Q: The target is an excisionase-family DNA binding domain from Actinomyces: MKPTNITAARFAAAADLSMTTVRSLIAKGDLHVVRLGRNVRIPISEFARLGLDPPDLSDLGEKQPTA

The starting antibody Fv is: VH: QVQLVQSGAEVKKPGSSVKVSCKASGGFSRQYDIGWVRQAPGQGLEWVGSVNPISGTTNYARKFQGRVTITADKSSNIAYMELTSLRFEDTAVYYCARERRPLRLPHRTLHLNYIRVWGQGTTVTVSS VL: QSALTQPPSASGSPGQSVTISCTGTYNNMGENNHVSWYQQHAGKVPKLMIFEDSSRGSGVPDRFSGSKSGNTASLTVSGLQAEDEADYYCSSKDSSTGNVVFGGGTKLTVL

A: All structures and binding outcomes here are computed predictions rather than measurements.

Q: Numbering each chain sequentially, heavy-chain Ser29 hydrogen-bonds to target Asp53, while heavy-chain Ile54 makes no stable contact. Would serine 29 to lysine with isoleucine 54 to phenylalanine strengthen the grip?

A: Yes, predicted binding strengthens, and both mutations carry forward. Lys29 rests against Asp53 and Phe54 grazes it, while heavy-chain Arg100 gains contacts with target Asp16. A positive charge may suit this acidic spot, but neither mutation is isolated.

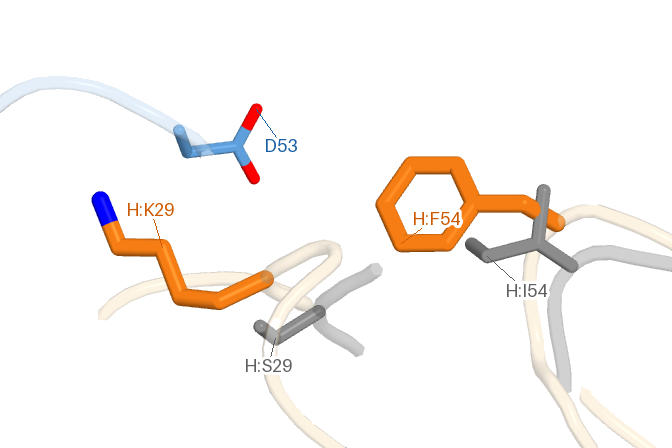
Heavy-chain serine 29 to lysine and isoleucine 54 to phenylalanine by target Asp53, with old side chains gray, new ones orange and target residues blue. Dashes in these pictures mark polar contacts in a single prediction; only those that persist from model to model count as bonds in the text.

Q: Heavy-chain Pro106 grazes target Arg49, and heavy-chain Arg108 salt-bridges target Asp30 near Lys28. Predict the consequence of proline 106 to lysine with arginine 108 to tyrosine.

A: Probably stronger engagement, so both stay. Lys106 has no lasting contact, while Tyr108 lies against Asp30 and hydrogen-bonds to it. Relieving repulsion from Lys28 might contribute.

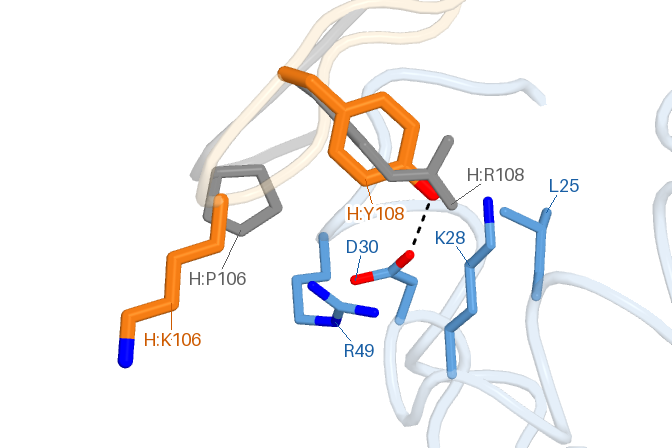
Heavy-chain proline 106 to lysine and arginine 108 to tyrosine, with target Lys28, Asp30 and Arg49.

Q: Heavy-chain Arg100 hydrogen-bonds to the backbone of target Ala15 and Asp16; light-chain Phe51 touches target Ser18. Identify the impact of arginine 100 to leucine with phenylalanine 51 to leucine.

A: Predicted binding strength decreases sharply. Leu100 only skims the target, and Leu51 loses Ser18. Leucine's side chain cannot donate hydrogen bonds, which may explain part of the loss.

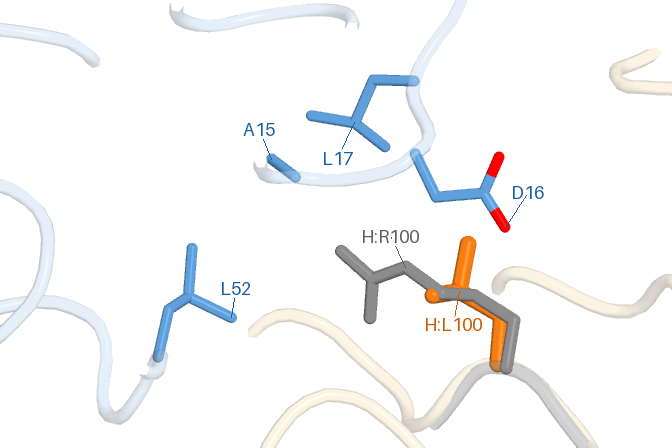
Heavy-chain arginine 100 to leucine, with target Ala15, Asp16 and Leu17.

Q: Heavy-chain Arg100 holds that backbone, and heavy-chain Leu112 brushes target Leu17. In which direction does arginine 100 to phenylalanine with leucine 112 to phenylalanine push binding?

A: Steeply downward, in the prediction. Phe100 meets target Asp16 and Leu17, and Phe112 meets target Leu17 and Thr21, but this packing apparently cannot replace the lost hydrogen bonds.

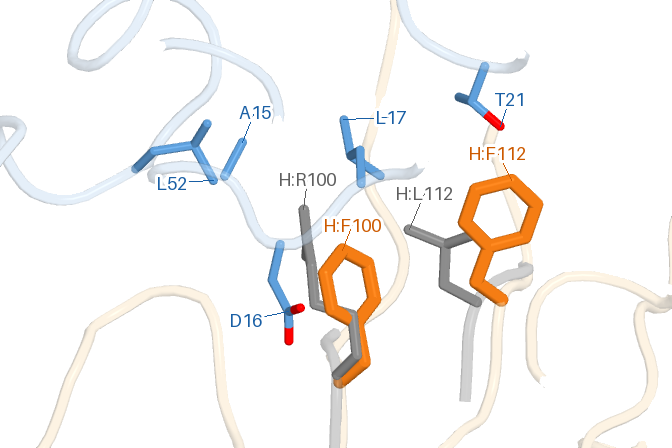
Heavy-chain arginine 100 and leucine 112 to phenylalanine, with target Asp16, Leu17 and Thr21.

Q: Heavy-chain Arg104 skims target Leu50; heavy-chain Tyr114 touches target Asp16 and hydrogen-bonds to its backbone. Which direction does binding move with arginine 104 to glutamate and tyrosine 114 to histidine?

A: Upward, as modelled, making this candidate the best design so far. Glu104 still only skims Leu50, while His114 hydrogen-bonds to the Asp16 side chain. The smaller ring may fit better there.

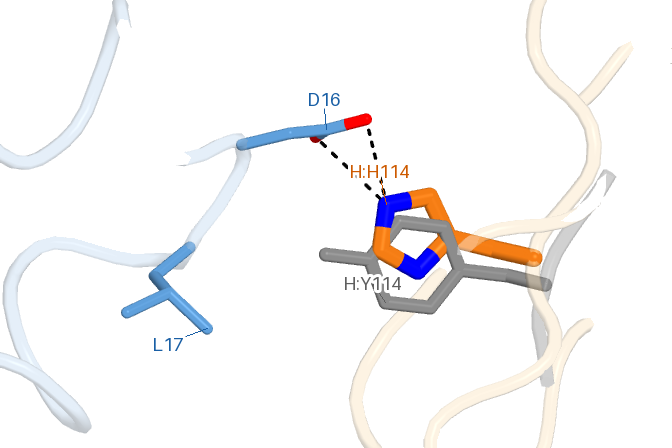
Heavy-chain tyrosine 114 to histidine, with target Asp16 and Leu17.

Q: Heavy-chain Lys29 now only brushes target Asp53; heavy-chain Tyr32 hydrogen-bonds to target Asp16. If lysine 29 to glutamate and tyrosine 32 to arginine were the only differences, would binding remain the same?

A: No, it is expected to decrease, although Arg32 salt-bridges Asp16. Glu29 puts a negative charge near Asp53, and heavy-chain Leu103 loses target Leu52; either could contribute.

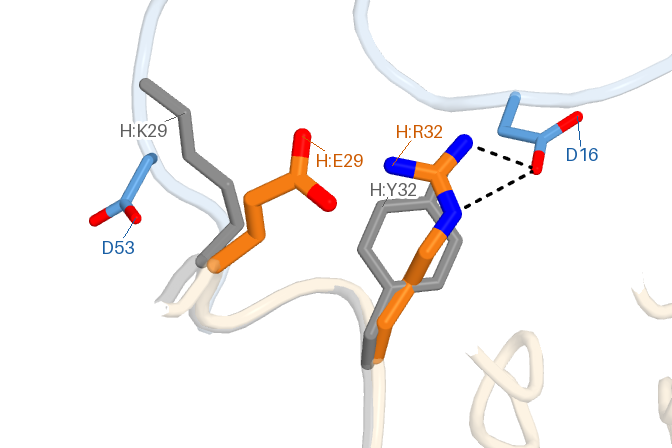
Heavy-chain lysine 29 to glutamate and tyrosine 32 to arginine, with target Asp16 and Asp53.

Q: Heavy-chain Arg100 hydrogen-bonds to the target backbone, and heavy-chain Tyr108 to target Asp30. Would arginine 100 to asparagine with tyrosine 108 to arginine strengthen the grip?

A: No, the predicted grip weakens greatly. Arg108 regains its salt bridge, but Asn100 scarcely reaches target Ala15 and Asp16. Though polar, asparagine is probably too short.

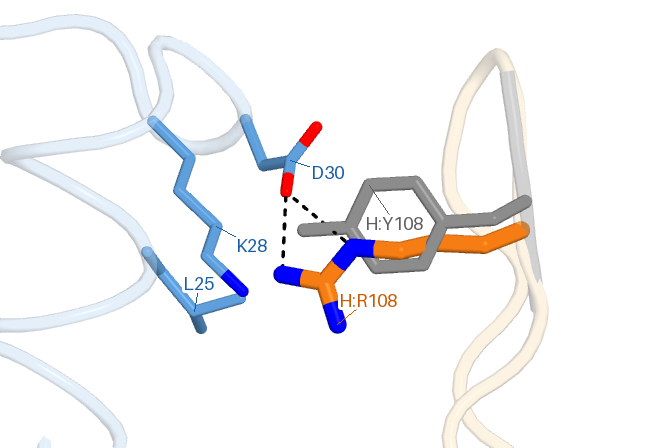
Heavy-chain tyrosine 108 to arginine, with target Lys28 and Asp30.

Q: Heavy-chain Arg30 touches target Leu52 and salt-bridges Asp53; heavy-chain Tyr32 hydrogen-bonds to target Asp16. Predict the consequence of arginine 30 to glycine with tyrosine 32 to histidine.

A: Probably weaker engagement. His32 preserves the Asp16 contacts, whereas Gly30 keeps only a backbone hydrogen bond to Asp53, so the missing arginine side chain seems the likelier cause.

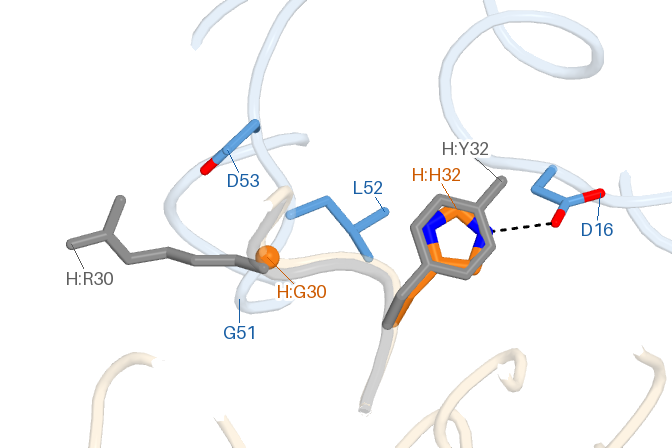
Heavy-chain arginine 30 to glycine and tyrosine 32 to histidine, with target Asp16, Leu52 and Asp53.

Q: Heavy-chain Lys29 grazes target Asp53, and heavy-chain Tyr108 lies against target Asp30. Identify the impact of lysine 29 to serine with tyrosine 108 to arginine.

A: Predicted binding strength is essentially unaffected, and the best design so far stands. Ser29 grazes Asp53, while Arg108 salt-bridges Asp30 near target Lys28. Both positions seem tolerant, which points to Asn100 in the earlier loss and questions Tyr108's part in the earlier gain.

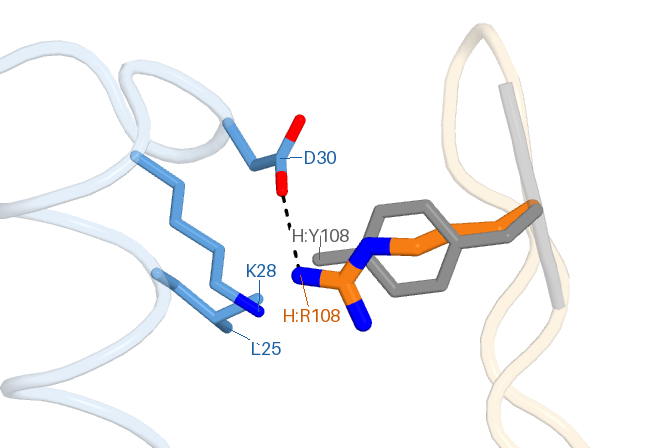
Heavy-chain tyrosine 108 to arginine, with target Leu25, Lys28 and Asp30.

Q: Heavy-chain Arg100 holds the backbone of target Ala15 and Asp16; light-chain Phe51 touches target Ser18. In which direction does arginine 100 to tyrosine with phenylalanine 51 to leucine push binding?

A: Downward, by prediction. Leu51 again loses Ser18, but Tyr100 retains the Ala15 hydrogen bond, perhaps explaining a milder drop than with leucine there.

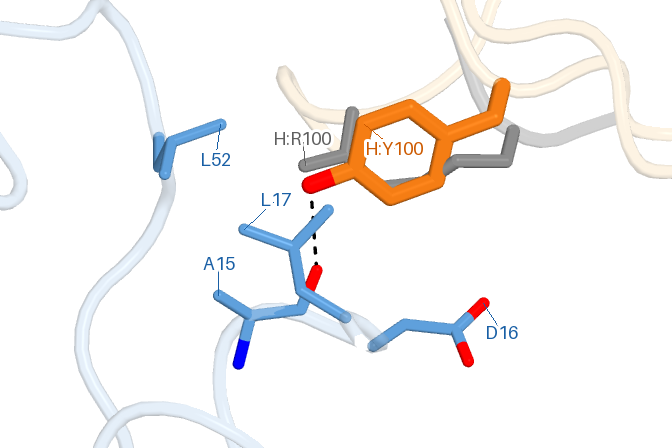
Heavy-chain arginine 100 to tyrosine, with target Ala15, Asp16 and Leu17.

Q: Heavy-chain Gln31 hydrogen-bonds to the backbone of target Ala14 and Asp53, and heavy-chain His114 to target Asp16. Which direction does binding move with glutamine 31 to phenylalanine and histidine 114 to arginine?

A: Far downward, as computed. Arg114 salt-bridges Asp16, while Phe31 lies against target Ala14, Ala15 and Leu52 without hydrogen bonds. Losing glutamine's bonds plausibly hurts, though arginine may too.

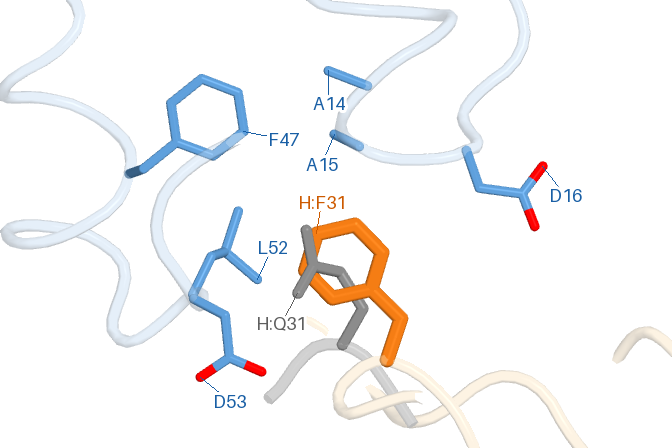
Heavy-chain glutamine 31 to phenylalanine, with target Ala14, Ala15, Leu52 and Asp53.

Q: Heavy-chain His114 hydrogen-bonds to target Asp16; light-chain Ser55 brushes target Ser18. If histidine 114 to tyrosine and serine 55 to lysine were the only differences, would binding remain the same?

A: No, it is predicted to fall sharply, although Tyr114 hydrogen-bonds to Asp16 and Lys55 to target Thr20. Heavy-chain Arg100 and Arg116 lose their packing against Asp16, possibly through crowding, but the contacts hardly explain so large a drop.

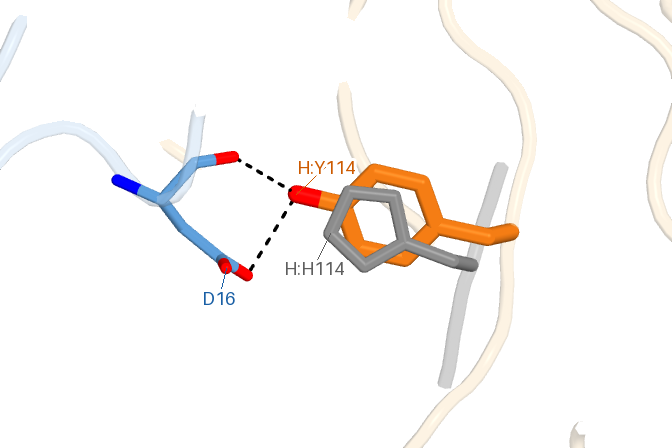
Heavy-chain histidine 114 to tyrosine, with target Asp16.

Q: Heavy-chain Lys29 and Glu104 skim target Asp53 and Leu50, respectively. Would lysine 29 to serine with glutamate 104 to arginine strengthen the grip?

A: No, predicted binding stays roughly where it is, and neither is kept. Both replacements make equally faint contact. This suggests that heavy-chain His114, rather than Glu104, drives their joint gain.

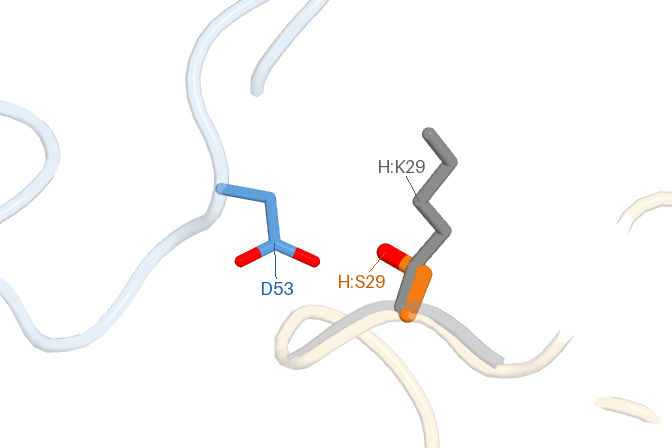
Heavy-chain lysine 29 to serine, with target Asp53.

Q: Heavy-chain Tyr108 and His114 touch and hydrogen-bond to target Asp30 and Asp16, respectively. Predict the consequence of tyrosine 108 to glutamine with histidine 114 to arginine.

A: Probably weaker engagement. Gln108 keeps the hydrogen bond but loses the packing, and Arg114 salt-bridges Asp16. Both candidates with Arg114 lose ground, hinting that fit matters more than charge there.

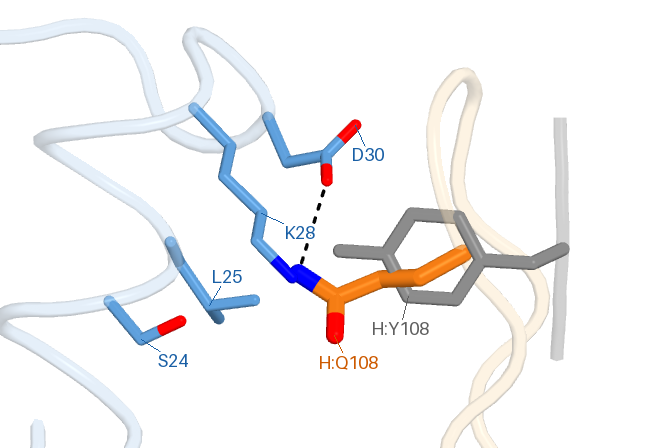
Heavy-chain tyrosine 108 to glutamine, with target Lys28 and Asp30.

Q: Heavy-chain Tyr32 hydrogen-bonds to target Asp16; heavy-chain Leu105 rests on target Leu25 and Asp30. Identify the impact of tyrosine 32 to arginine with leucine 105 to arginine.

A: Modelled binding strength decreases. Arg32 salt-bridges Asp16, but Arg105 gives up leucine's contacts and approaches target Arg49, probably trading hydrophobic packing for repulsion.

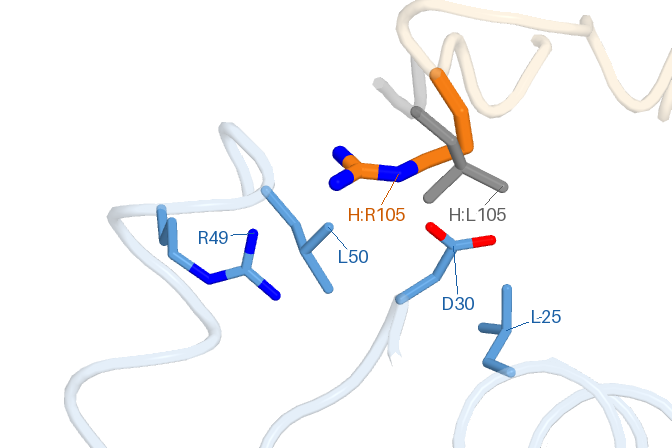
Heavy-chain leucine 105 to arginine, with target Leu25, Asp30 and Arg49.

Q: Heavy-chain Tyr32 lies against target Asp16, and heavy-chain Leu103 against target Leu17 and Leu52. In which direction does tyrosine 32 to glycine with leucine 103 to valine push binding?

A: Strongly downward, in the prediction. Gly32 loses contact, Val103 shifts to target Leu50, and heavy-chain Leu105 leaves target Leu25. The smaller residues probably leave gaps.

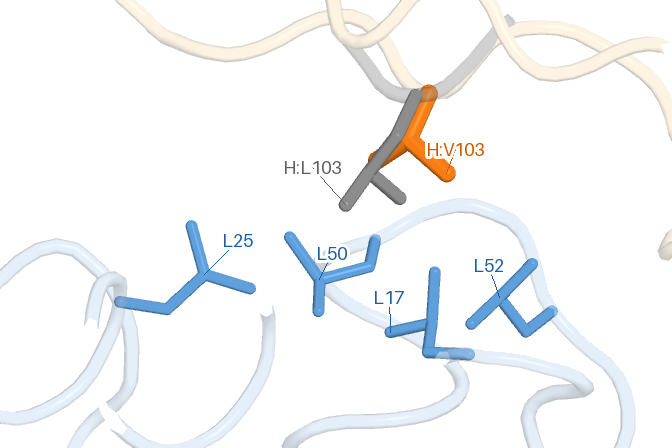
Heavy-chain leucine 103 to valine, with target Leu17, Leu50 and Leu52.

Q: Which design is best overall?

A: The one carrying heavy-chain Lys29, Phe54, Glu104, Lys106, Tyr108 and His114, predicted to bind far better than the start, with a confidently modelled interface: VH: QVQLVQSGAEVKKPGSSVKVSCKASGGFKRQYDIGWVRQAPGQGLEWVGSVNPFSGTTNYARKFQGRVTITADKSSNIAYMELTSLRFEDTAVYYCARERRPLELKHYTLHLNHIRVWGQGTTVTVSS VL: QSALTQPPSASGSPGQSVTISCTGTYNNMGENNHVSWYQQHAGKVPKLMIFEDSSRGSGVPDRFSGSKSGNTASLTVSGLQAEDEADYYCSSKDSSTGNVVFGGGTKLTVL

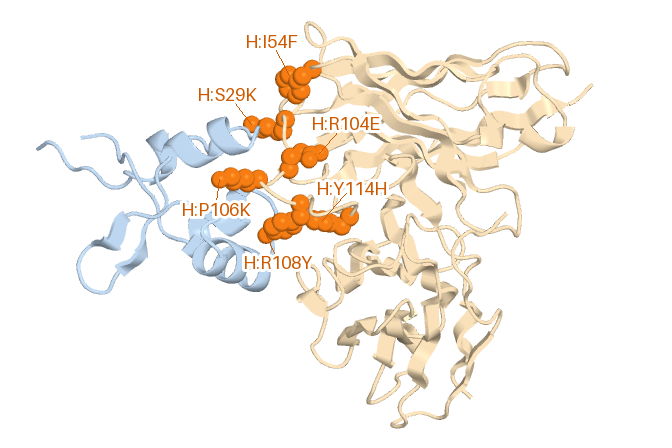
The final complex, with the target pale blue, the binder pale orange and mutated side chains as orange spheres.

Q: What does this target want from a binder?

A: The predictions favor surrounding target Asp16 with heavy-chain hydrogen-bond donors: a long Arg100 reaching its backbone, polar rings at Tyr32 and His114, and a salt bridge from Arg116. Heavy-chain Arg30 and Gln31 supply charge and hydrogen bonds at target Asp53, while heavy-chain Leu103 and Leu105 cover the target's hydrophobic Leu17, Leu25 and Leu52. Light-chain Phe51 and Glu52 hold target Ser18, and heavy-chain position 108 meets target Asp30 with either tyrosine or arginine.

Because the mutations come in pairs, individual roles remain inferences. Still, the predictions disfavor replacing heavy-chain Arg100 or Gln31, shrinking or charging those binder leucines, and swapping the polar rings for arginine merely to add a salt bridge.